One glutamate stands out at this site: two arginines, one from each chain of the antibody, form salt bridges with it. It belongs to methylglyoxal synthase, the enzyme that turns dihydroxyacetone phosphate into methylglyoxal.

The target sequence: MKTIALVAHDKQKVNMAEWANKNRAILGKYNLVGTEGTCETVNSVTGLNIDPLGHGPDGGDIVIANEVLQGNIDLIIFMIDVRTPHGHEHDIQTLLRICVLKNVPIALNKRSAELMFSSEMMKEKD

The starting antibody Fv, heavy chain (HC) and light chain (LC): VH: EVQLQQSGAELVKPGASVKLSCTSSGFTFIKSLLQWVKQRPEEGLEWIGRILTLSGETKYDPKFQGKATITVDTSSNTAYLQLNSLTSEDTALYYCTRRDLTDNPGRIYWGQGTLVTVSA VL: DIQMTQSPASLSASVGETVTITCRASGNVYIFLSWFQQKQGKSPQLLVYSVSRLADGVPSRFSGSGSGTQYSLKINSLQPEDFGTYYCQHNVDELRTFGGGTKLEIK

In silico complex, binder last:
């Protein structure tokens, strides 16, 4: 397990930043990628170096889905907002189907991310 | 060393528009947070807005919505602030500031400021 | 819209004294709180980010603290180069708002 993708919808970015700050030591062992807005919020307060991917009409979710398909992402934390329409629901569904196809773990909320990061699999990175 | 060079002072009439520039040497604007800050004479700092240079996404303080437009030309490493419908309240020193998204968040670079004077 | 109220507006102190500047937010700003210093005629400079983390090159006599809606910048053993104006800023929800500033002057 080498690369983790971090994505948060706008109203989940505070949750992402706080969770990432709490887990900074574990996250620092991995290559981190994410959407530009997530990088803006999370890197600014945690000092993590999430590399922003995604530009242009396809959006960041499609770029991340392509990286999963190519075997370049091993875990995804994607804190979604289900209350606010954002017009990218098809991109999210595409990402989920690819994660199932490639057997890549994905957490869609903070509690799932917390459970994943309590796992010995995350602590065995060496 | 990163330097942000801002365009020179502007003397403009009420109702006009002005476009300020901010050019980076040493680093490209590919994965940056680029911001503009206003400071009226003898007053504090006001955040105008920012642009994320990878996507071109902007956000503005509500006080500047419709007043300010931030753009970037990544091929020239130049960011712009356009101010419309100028009034005496727009007389101020305008700073650009930059942070690379993957750099130490304690590393923020500032331009020297551009004075805009709105006078009849 | 989270507003920042900074106190005091001005402060006189002598070299060697310890001072504390406070910033109160109208809502929770969590870890999204920074402090800036501006010396007269100069661009602002970042001192502290994420409440308590010092920017590169900032002396350890500066310290930030706080949570929720109450935040403080403490300057131990003031030096001549510490006089100037200090601003807090939040960046919750990718909006950024400065406090009104605290002018720190030599007594």
């Amino acid at each position: 397990m080498k690369t983790i993708a971090l994505v948060a919808h706008d109203k989940q970015k505070v949750n992402m930043a706080e969770w990432a700050n709490k887990n900074r030591a574990i996250l620092g062992k991995y290559n981190l990628v994410g959407t530009e807005g997530t990088c803006e919020t999370v890197n600014s307060v945690t000092g993590l170096n999430i590399d922003p991917l995604g530009h242009g009409p396809d959006g960041g979710d499609i770029v991340i889905a392509n990286e999963v398909l190519q075997g370049n992402i091993d875990l995804i934390i994607f804190m979604i907002d289900v209350r606010t329409p954002h017009g990218h629901e098809h991109d999210i569904q595409t990402l989920l189907r690819i994660c199932v196809l490639k057997n890549v773990p994905i957490a869609l909320n903070k509690r799932s991310a917390e459970l994943m990061f309590s796992s010995e699999m995350m602590k065995e990175k060496d | 060393e990163v330097q942000l060079q801002q365009s020179g002072a502007e003397l403009v009439k009420p109702g006009a528009s002005v476009k300020l520039s901010c050019t980076s040497s040493g680093f490209t604007f590919i994965k940056s947070l680029l911001q503009w800050v206003k400071q009226r004479p003898e007053e504090g700092l006001e955040w105008i807005g920012r642009i994320l240079t990878l996507s071109g996404e902007t956000k503005y303080d509500p006080k500047f919505q419709g007043k300010a437009t931030i753009t970037v030309d990544t091929s020239s490493n130049t960011a712009y602030l356009q101010l419309n419908s100028l009034t005496s309240e727009d007389t101020a020193l305008y700073y650009c500031t930059r942070r690379d998204l993957t750099d130490n968040p304690g590393r923020i670079y500032w331009g020297q400021g551009t004075l805009v004077t709105v006078s009849a | 819209d989270i507003q920042m109220t900074q106190s005091p507006a001005s402060l006189s102190a002598s070299v060697g004294e310890t001072v504390t500047i406070t910033c109160r937010a109208s809502g929770n700003v969590y870890i999204f709180l920074s402090w800036f210093q501006q010396k007269q005629g100069k661009s602002p400079q970042l001192l502290v980010y994420s409440v308590s983390r010092l920017a590169d090159g900032v002396p350890s006599r500066f310290s930030g603290s706080g949570s929720g809606t109450q935040y403080s910048l403490k300057i131990n053993s003031l030096q001549p180069e510490d006089f100037g104006t200090y601003y807090c800023q939040h960046n919750v929800d990718e909006l950024r708002t400065f406090g009104g500033g605290t002018k720190l002057e030599i007594k």

Each chain is numbered straight through from its first residue. That glutamate is the target's Glu40, on a helical stretch with Glu36. Nearby lies a loop holding Asp51 and Pro52, and Val45 offers a greasy patch. Glu40 paired with HC Arg50 and LC Arg96, while HC Lys31 paired with Asp51.

Structures and outcomes alike come from a prediction model, not from measurement, and real binding may differ. Each trial was compared with the current lead, beginning with the starting design.

## Trial 1: HC L33I

HC Leu33, in CDR-H1, lay against the target's Glu40. The mutation kept the side chain greasy and the same size, changing only its branching.

It ranked lower, and the current lead stayed. Ile33 still rested against Glu40, so the contacts don't explain the drop. Perhaps the changed shape suited the spot less well.

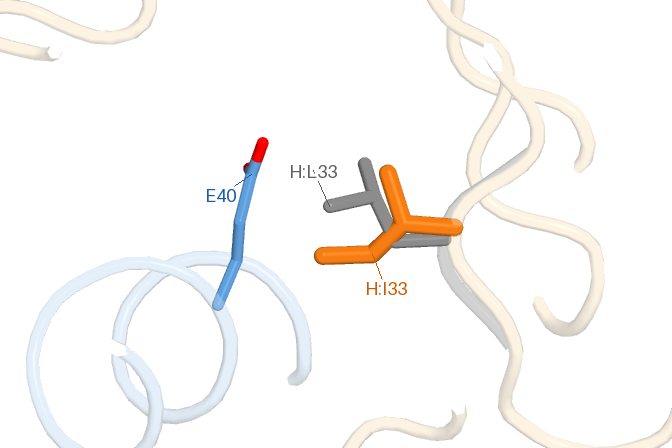
HC L33I beside the target's Glu40, with the old side chain gray, the new one orange and target residues blue. Throughout, dashed lines are the polar contacts of just the one model drawn; only those that persist from model to model count as bonds in the text.

## Trial 2: HC D103H + LC S50I

HC Asp103, in CDR-H3, only grazed the target's Asn49. LC Ser50, in CDR-L2, did more: its side chain hydrogen-bonded to the backbone of Val45, and it also touched Val45 directly.

The pair was computed to be strongly unfavorable, and the lead was unchanged. The model could not settle the variant reliably on the site, so there were no new contacts to read. Isoleucine cannot make serine's side-chain hydrogen bond, a likely cost, but the two mutations were not separated.

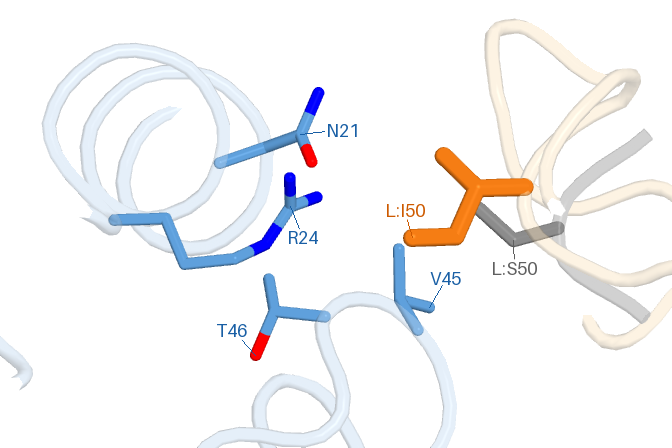
LC S50I near the target's Asn21, Arg24, Val45 and Thr46.

## Trial 3: HC R99T

HC Arg99, in CDR-H3, used its side chain to hydrogen-bond to the backbone of the target's Asn43, and it lay against Ser44. Threonine is shorter and uncharged.

This single mutation made a far poorer predicted binder, so Arg99 stayed. Again the model gave no dependable placement. Threonine probably could not replace arginine's long reach.

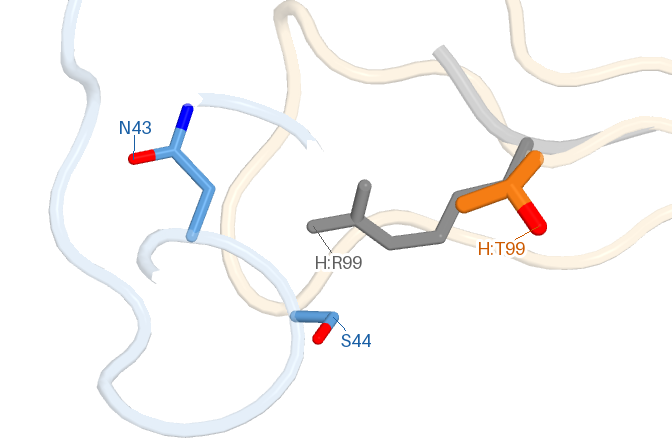
HC R99T near the target's Asn43 and Ser44, with the variant laid onto the earlier design's pose.

## Trial 4: LC I31P

LC Ile31, in CDR-L1, touched the target's Asn21 and Val45. Proline is also nonpolar, but its ring restricts the backbone.

I31P ranked lower and was not kept. Pro31 held Val45 but lost Asn21. Elsewhere, LC Tyr30 let go of Val14 and Glu18, and HC Arg50 lost its salt bridge with Glu40, while the side chain of HC Arg99 gained a hydrogen bond to Glu40's backbone. Proline's rigidity may have disturbed the loop.

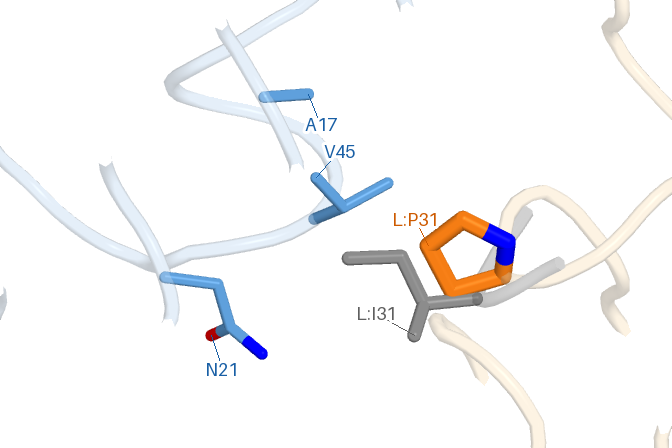
LC I31P near the target's Ala17, Asn21 and Val45.

## Trial 5: HC L52Y + HC R99L

HC Leu52, in CDR-H2, lay against the target's Glu36 and Glu40. HC Arg99 had the Asn43 and Ser44 contacts we have already met.

Together these mutations ranked far lower, and the lead held. Tyr52 actually did well locally, touching Glu36, Gly37 and Glu40 and hydrogen-bonding to Glu40. But Leu99 found no lasting contact, the whole pose shifted, and HC Arg50 lost its salt bridge with Glu40. Losing that charge pairing probably hurt, though we can't say which mutation caused it.

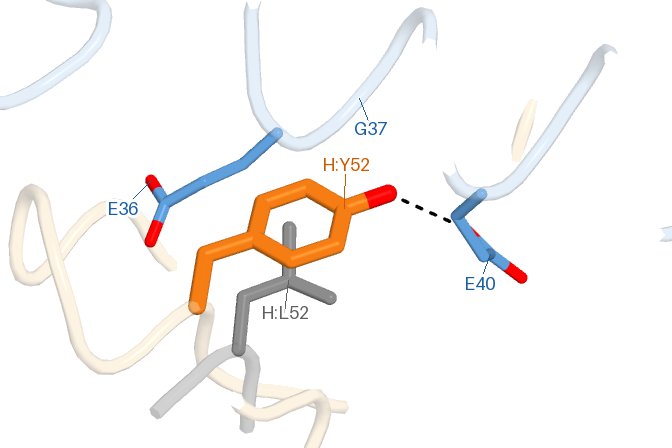
HC L52Y near the target's Glu36, Gly37 and Glu40.

## Trial 6: HC K59Y

HC Lys59, in CDR-H2, came only marginally near the target's Asp10. Tyrosine removes its positive charge and adds an aromatic ring.

The variant was computed to be far less favorable, and Lys59 remained. No trustworthy placement came back. Losing a positive charge near an acid may have counted, but so slight a contact doesn't account for so large a drop.

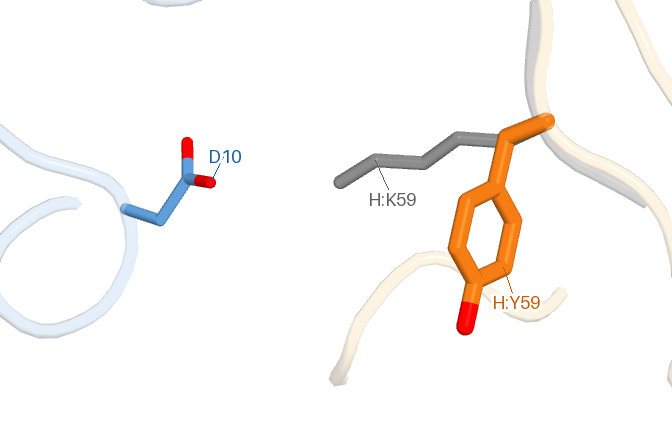
HC K59Y near the target's Asp10, with the variant laid onto the earlier design's pose.

## Trial 7: LC S50Y

Here LC Ser50 was changed alone. It still had its side-chain hydrogen bond to the backbone of the target's Val45 and its contact with that residue. Tyrosine keeps a hydroxyl but is much larger.

It was a far poorer predicted binder, and serine stayed. The model again failed to place the variant with any certainty. Sheer size is the likeliest problem.

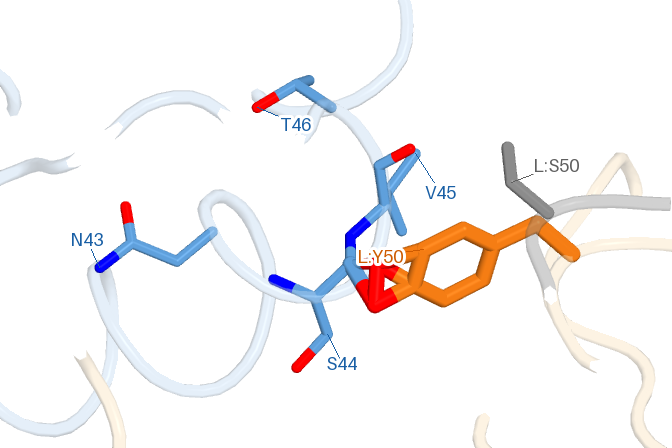
LC S50Y near the target's Asn43, Ser44, Val45 and Thr46.

## Trial 8: HC P105E + LC V92S

HC Pro105, in CDR-H3, rested on the target's Ser44 and Gly47. LC Val92, in CDR-L3, merely brushed Val14.

The pair ranked lower, leaving the lead in place. Glu105 kept no stable contact, and Ser92 brushed Val14 just as valine had. HC Asn104 picked up Gly47, including a side-chain hydrogen bond to its backbone, but LC Asn91 lost its hydrogen bond to Ser44. LC Glu94 moved off Glu40 and against Asp10. Another negative charge probably suited this acid-rich site poorly, though the mutations came together.

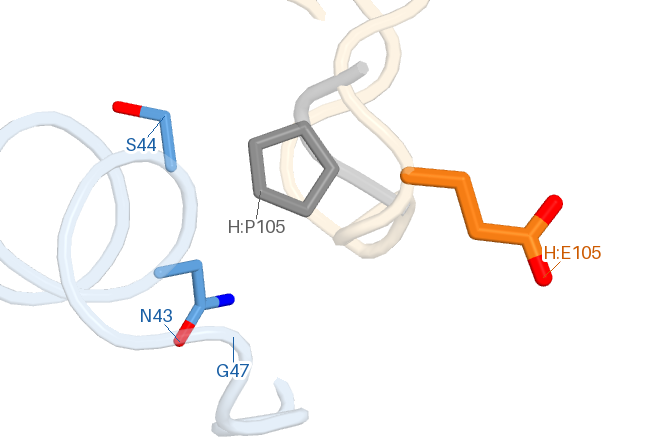
HC P105E near the target's Asn43, Ser44 and Gly47.

## Trial 9: HC L54H + LC R96N

HC Leu54, in CDR-H2, touched the target's Glu36 and Pro52, and its backbone hydrogen-bonded to Glu36. LC Arg96, in CDR-L3, formed a salt bridge with Glu40.

This pair ranked far lower and was dropped. The model offered no reliable pose. Asparagine has no charge to pair with Glu40, a plausible loss, but the share owed to His54 is unknown.

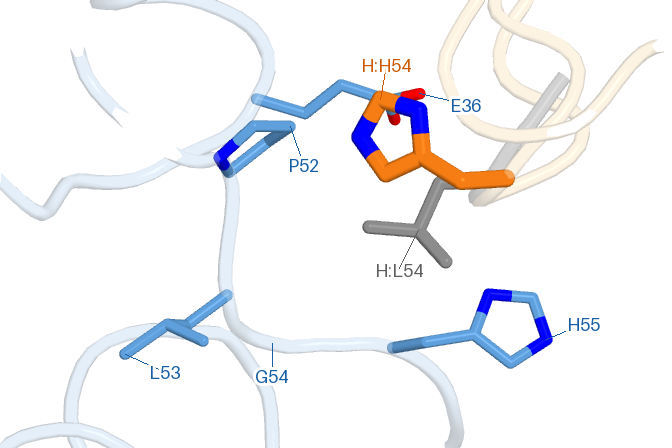
HC L54H near the target's Glu36, Pro52, Leu53, Gly54 and His55, with the variant laid onto the earlier design's pose.

## Trial 10: HC L54M + LC Y30S

The same HC Leu54 was changed again, now to another greasy residue. LC Tyr30, in CDR-L1, lay against the target's Val14 and Glu18, and became a small serine.

The pair ranked higher, and both mutations were carried forward. Met54 kept its neighbor's contacts and backbone hydrogen bond, and added Gly54. Ser30 traded its broader contacts for a hydrogen bond to Glu18, and the side chain of LC Arg53 gained one to Val45's backbone. Methionine's flexible, nonpolar chain may have suited the loop, but the gain belongs to the pair.

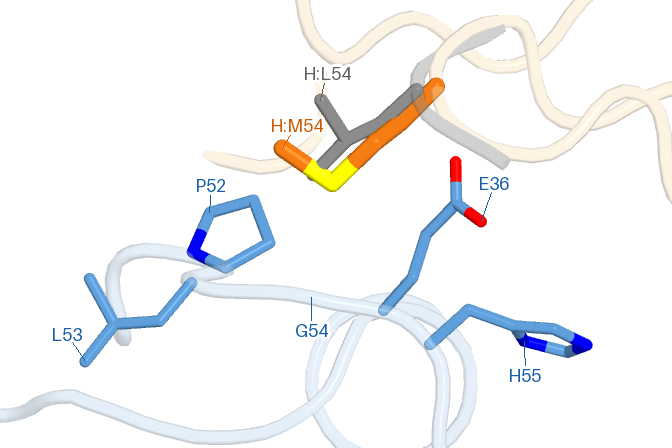
HC L54M near the target's Glu36, Pro52, Leu53, Gly54 and His55.

## Trial 11: HC R50Y + HC R99T

In the new lead, HC Arg50, in CDR-H2, held its salt bridge with the target's Glu40. HC Arg99 now touched only Ser44.

Changing both was computed to be strongly unfavorable, so both arginines stayed. There was no dependable pose to inspect. Tyr50 could not supply the lost positive charge, and R99T had already fared badly alone.

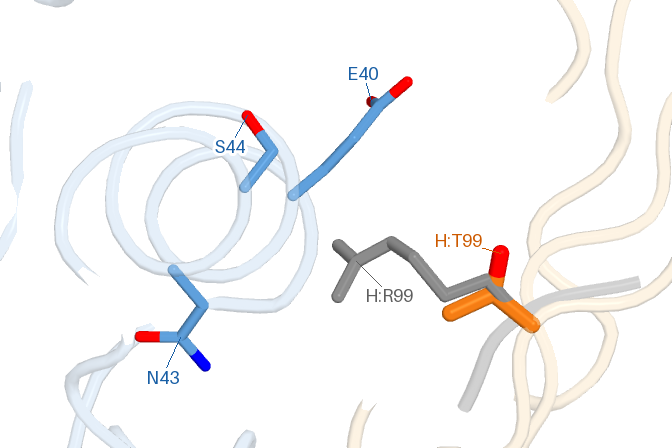
HC R99T near the target's Glu40, Asn43 and Ser44, with the variant laid onto the earlier design's pose.

## Trial 12: HC T102R

HC Thr102, in CDR-H3, skimmed several target residues: Asn43, Asn49, Ile50, Asp51 and Pro52. Arginine is longer and positively charged.

It proved a better predicted binder and became the current lead, joining L54M and Y30S. Arg102 settled against Asp51 and Pro52. The side chain of HC Lys31 gained a hydrogen bond to Pro52's backbone, and LC Tyr49 reached Val45. HC Arg99 lost Ser44, and LC Arg53 lost a hydrogen bond to Thr46's backbone. Positive charge beside Asp51 is the likely benefit.

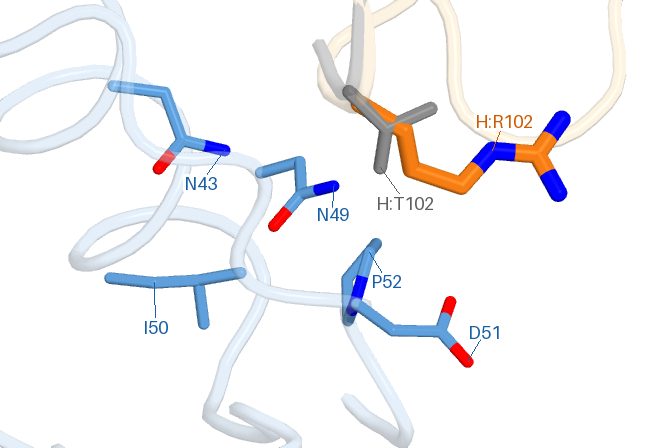
HC T102R near the target's Asn43, Asn49, Ile50, Asp51 and Pro52.

## Trial 13: HC L101F + LC E94F

HC Leu101, in CDR-H3, touched the target's Glu40, and its backbone hydrogen-bonded to Asn43. LC Glu94, in CDR-L3, formed a salt bridge with Lys13 and touched Glu40, but sat uneasily near the like charges of Asp10 and Glu40.

The pair ranked lower and went no further. Phe101 kept the Asn43 bond and spread over Glu36, Cys39, Glu40 and Pro52. Phe94 touched Asp10 and Lys13, and HC Arg102 even formed a salt bridge with Asp51. More contact did not mean a better rank, and these contacts don't tell us why.

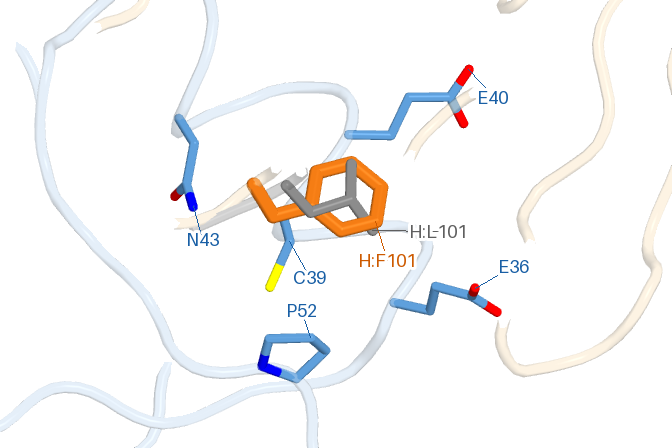
HC L101F near the target's Glu36, Cys39, Glu40, Asn43 and Pro52.

## Trial 14: LC I31L

LC Ile31 now touched the target's Glu18, Asn21 and Val45. Leucine has the same size and greasy character.

The variant ranked about level with the lead, and isoleucine was retained. Leu31 touched the same three residues. LC Arg53's side chain regained its hydrogen bond to Thr46's backbone, while LC Tyr49 left Val45. Similar chemistry probably explains the similar result.

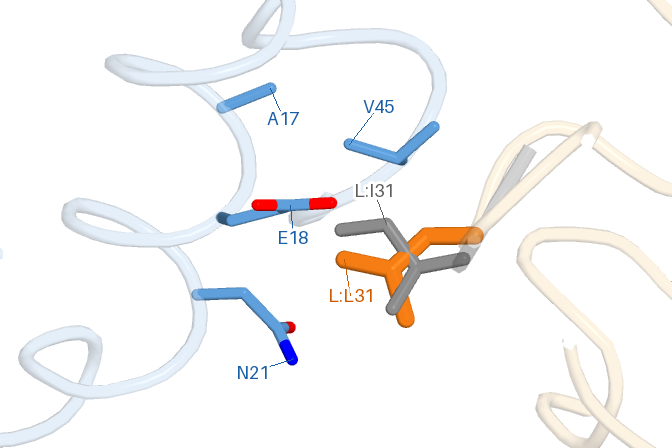
LC I31L near the target's Ala17, Glu18, Asn21 and Val45.

## Trial 15: HC T53Y

HC Thr53, in CDR-H2, scarcely met the target's Glu36. Tyrosine is far bulkier.

It ranked lower, and threonine stayed. Tyr53 met Glu36 no better. Meanwhile HC Leu52 lost Glu40, HC Met54 lost Leu53, and LC Tyr49 lost Val45. The extra bulk may have disturbed its neighbors.

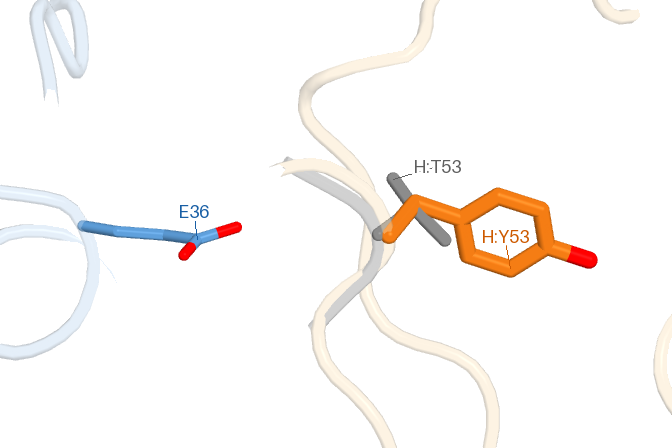
HC T53Y near the target's Glu36.

## Trial 16: HC S55Y

HC Ser55, in CDR-H2, made two hydrogen bonds to the target's Glu36, one from its backbone and one from its side chain. It also touched His55.

S55Y was computed to be unfavorable and was left behind. Tyr55 lost both Glu36 bonds. Its side chain hydrogen-bonded to Leu53's backbone instead, and it touched Gly54 and His55. HC Glu57 also came near Glu36, like charge against like. Tyrosine was probably too large to keep serine's place.

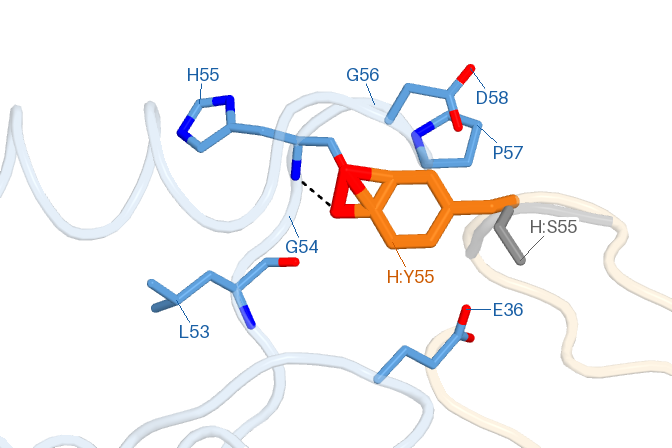
HC S55Y near the target's Glu36, Leu53, Gly54, His55, Gly56, Pro57 and Asp58.

## Trial 17: LC I31L + LC E94G

LC Ile31 had its contacts with the target's Glu18, Asn21 and Val45. LC Glu94 had its salt bridge with Lys13, its contact with Glu40, and its two acidic neighbors, Asp10 and Glu40.

The result was essentially a tie, and neither mutation was adopted. Leu31 kept its contacts, while Gly94 just grazed Glu40. LC Tyr49 and the side chain of LC Arg53 both lost hold of Val45. Since I31L alone had also tied, removing Glu94 seemed to cost little here. Its attraction to Lys13 may have been offset by repulsion from the acids.

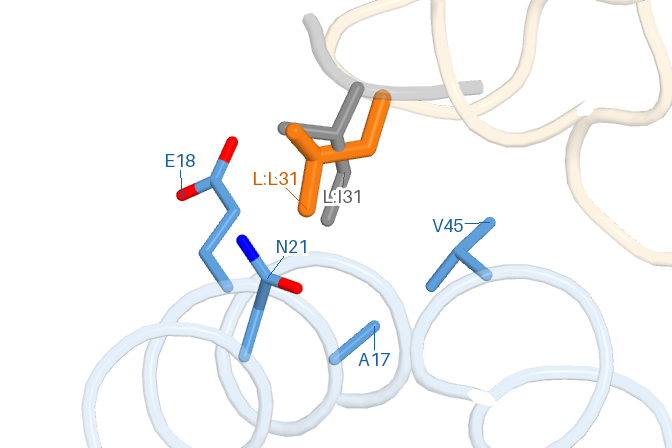
LC I31L near the target's Ala17, Glu18, Asn21 and Val45.

## Where the lead ended up

The best design overall was the lead from Trial 12, carrying HC L54M, HC T102R and LC Y30S. It ranked far higher than the start.

The final sequence: VH: EVQLQQSGAELVKPGASVKLSCTSSGFTFIKSLLQWVKQRPEEGLEWIGRILTMSGETKYDPKFQGKATITVDTSSNTAYLQLNSLTSEDTALYYCTRRDLRDNPGRIYWGQGTLVTVSA VL: DIQMTQSPASLSASVGETVTITCRASGNVSIFLSWFQQKQGKSPQLLVYSVSRLADGVPSRFSGSGSGTQYSLKINSLQPEDFGTYYCQHNVDELRTFGGGTKLEIK

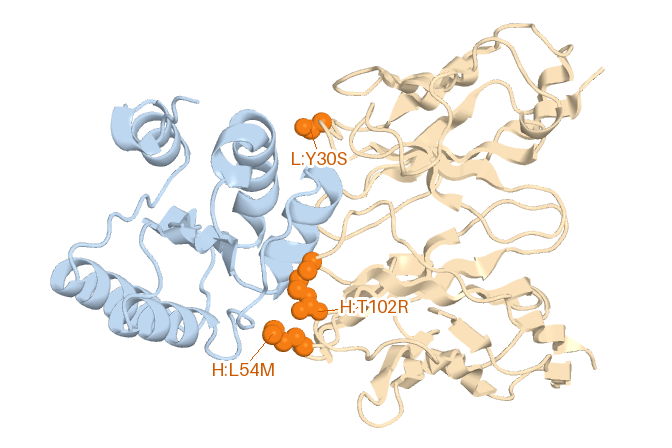
The whole final complex, target pale blue and binder pale orange, with the side chains that differ from the start as orange spheres.

## What this target wants from a binder

The predictions favor positive charge facing the target's acids. HC Arg50 and LC Arg96 pair with Glu40, and HC Lys31 and Arg102 serve Asp51. Only T102R was tested alone; replacements of Arg50 and Arg96 did badly, but always with a partner. HC Arg99 is worth keeping too: every replacement ranked far lower, once on its own, even though its contacts faded in the final design.

Beside Glu36 and the Pro52 loop, they favor a flexible greasy residue at HC 54, with some doubt because L54M arrived with Y30S. At HC 55 they favor a small serine that can hydrogen-bond to Glu36.

Around Val45, they favor a small serine at LC 50 and isoleucine or leucine at LC 31. LC Glu94 looks negotiable, since glycine tied, though phenylalanine ranked lower alongside L101F.

What to avoid: bulk at LC 50, HC 53 or HC 55, proline at LC 31, and, more tentatively, an added acid at HC 105. And don't judge by contact count alone; Trial 13 gained contacts and still ranked lower.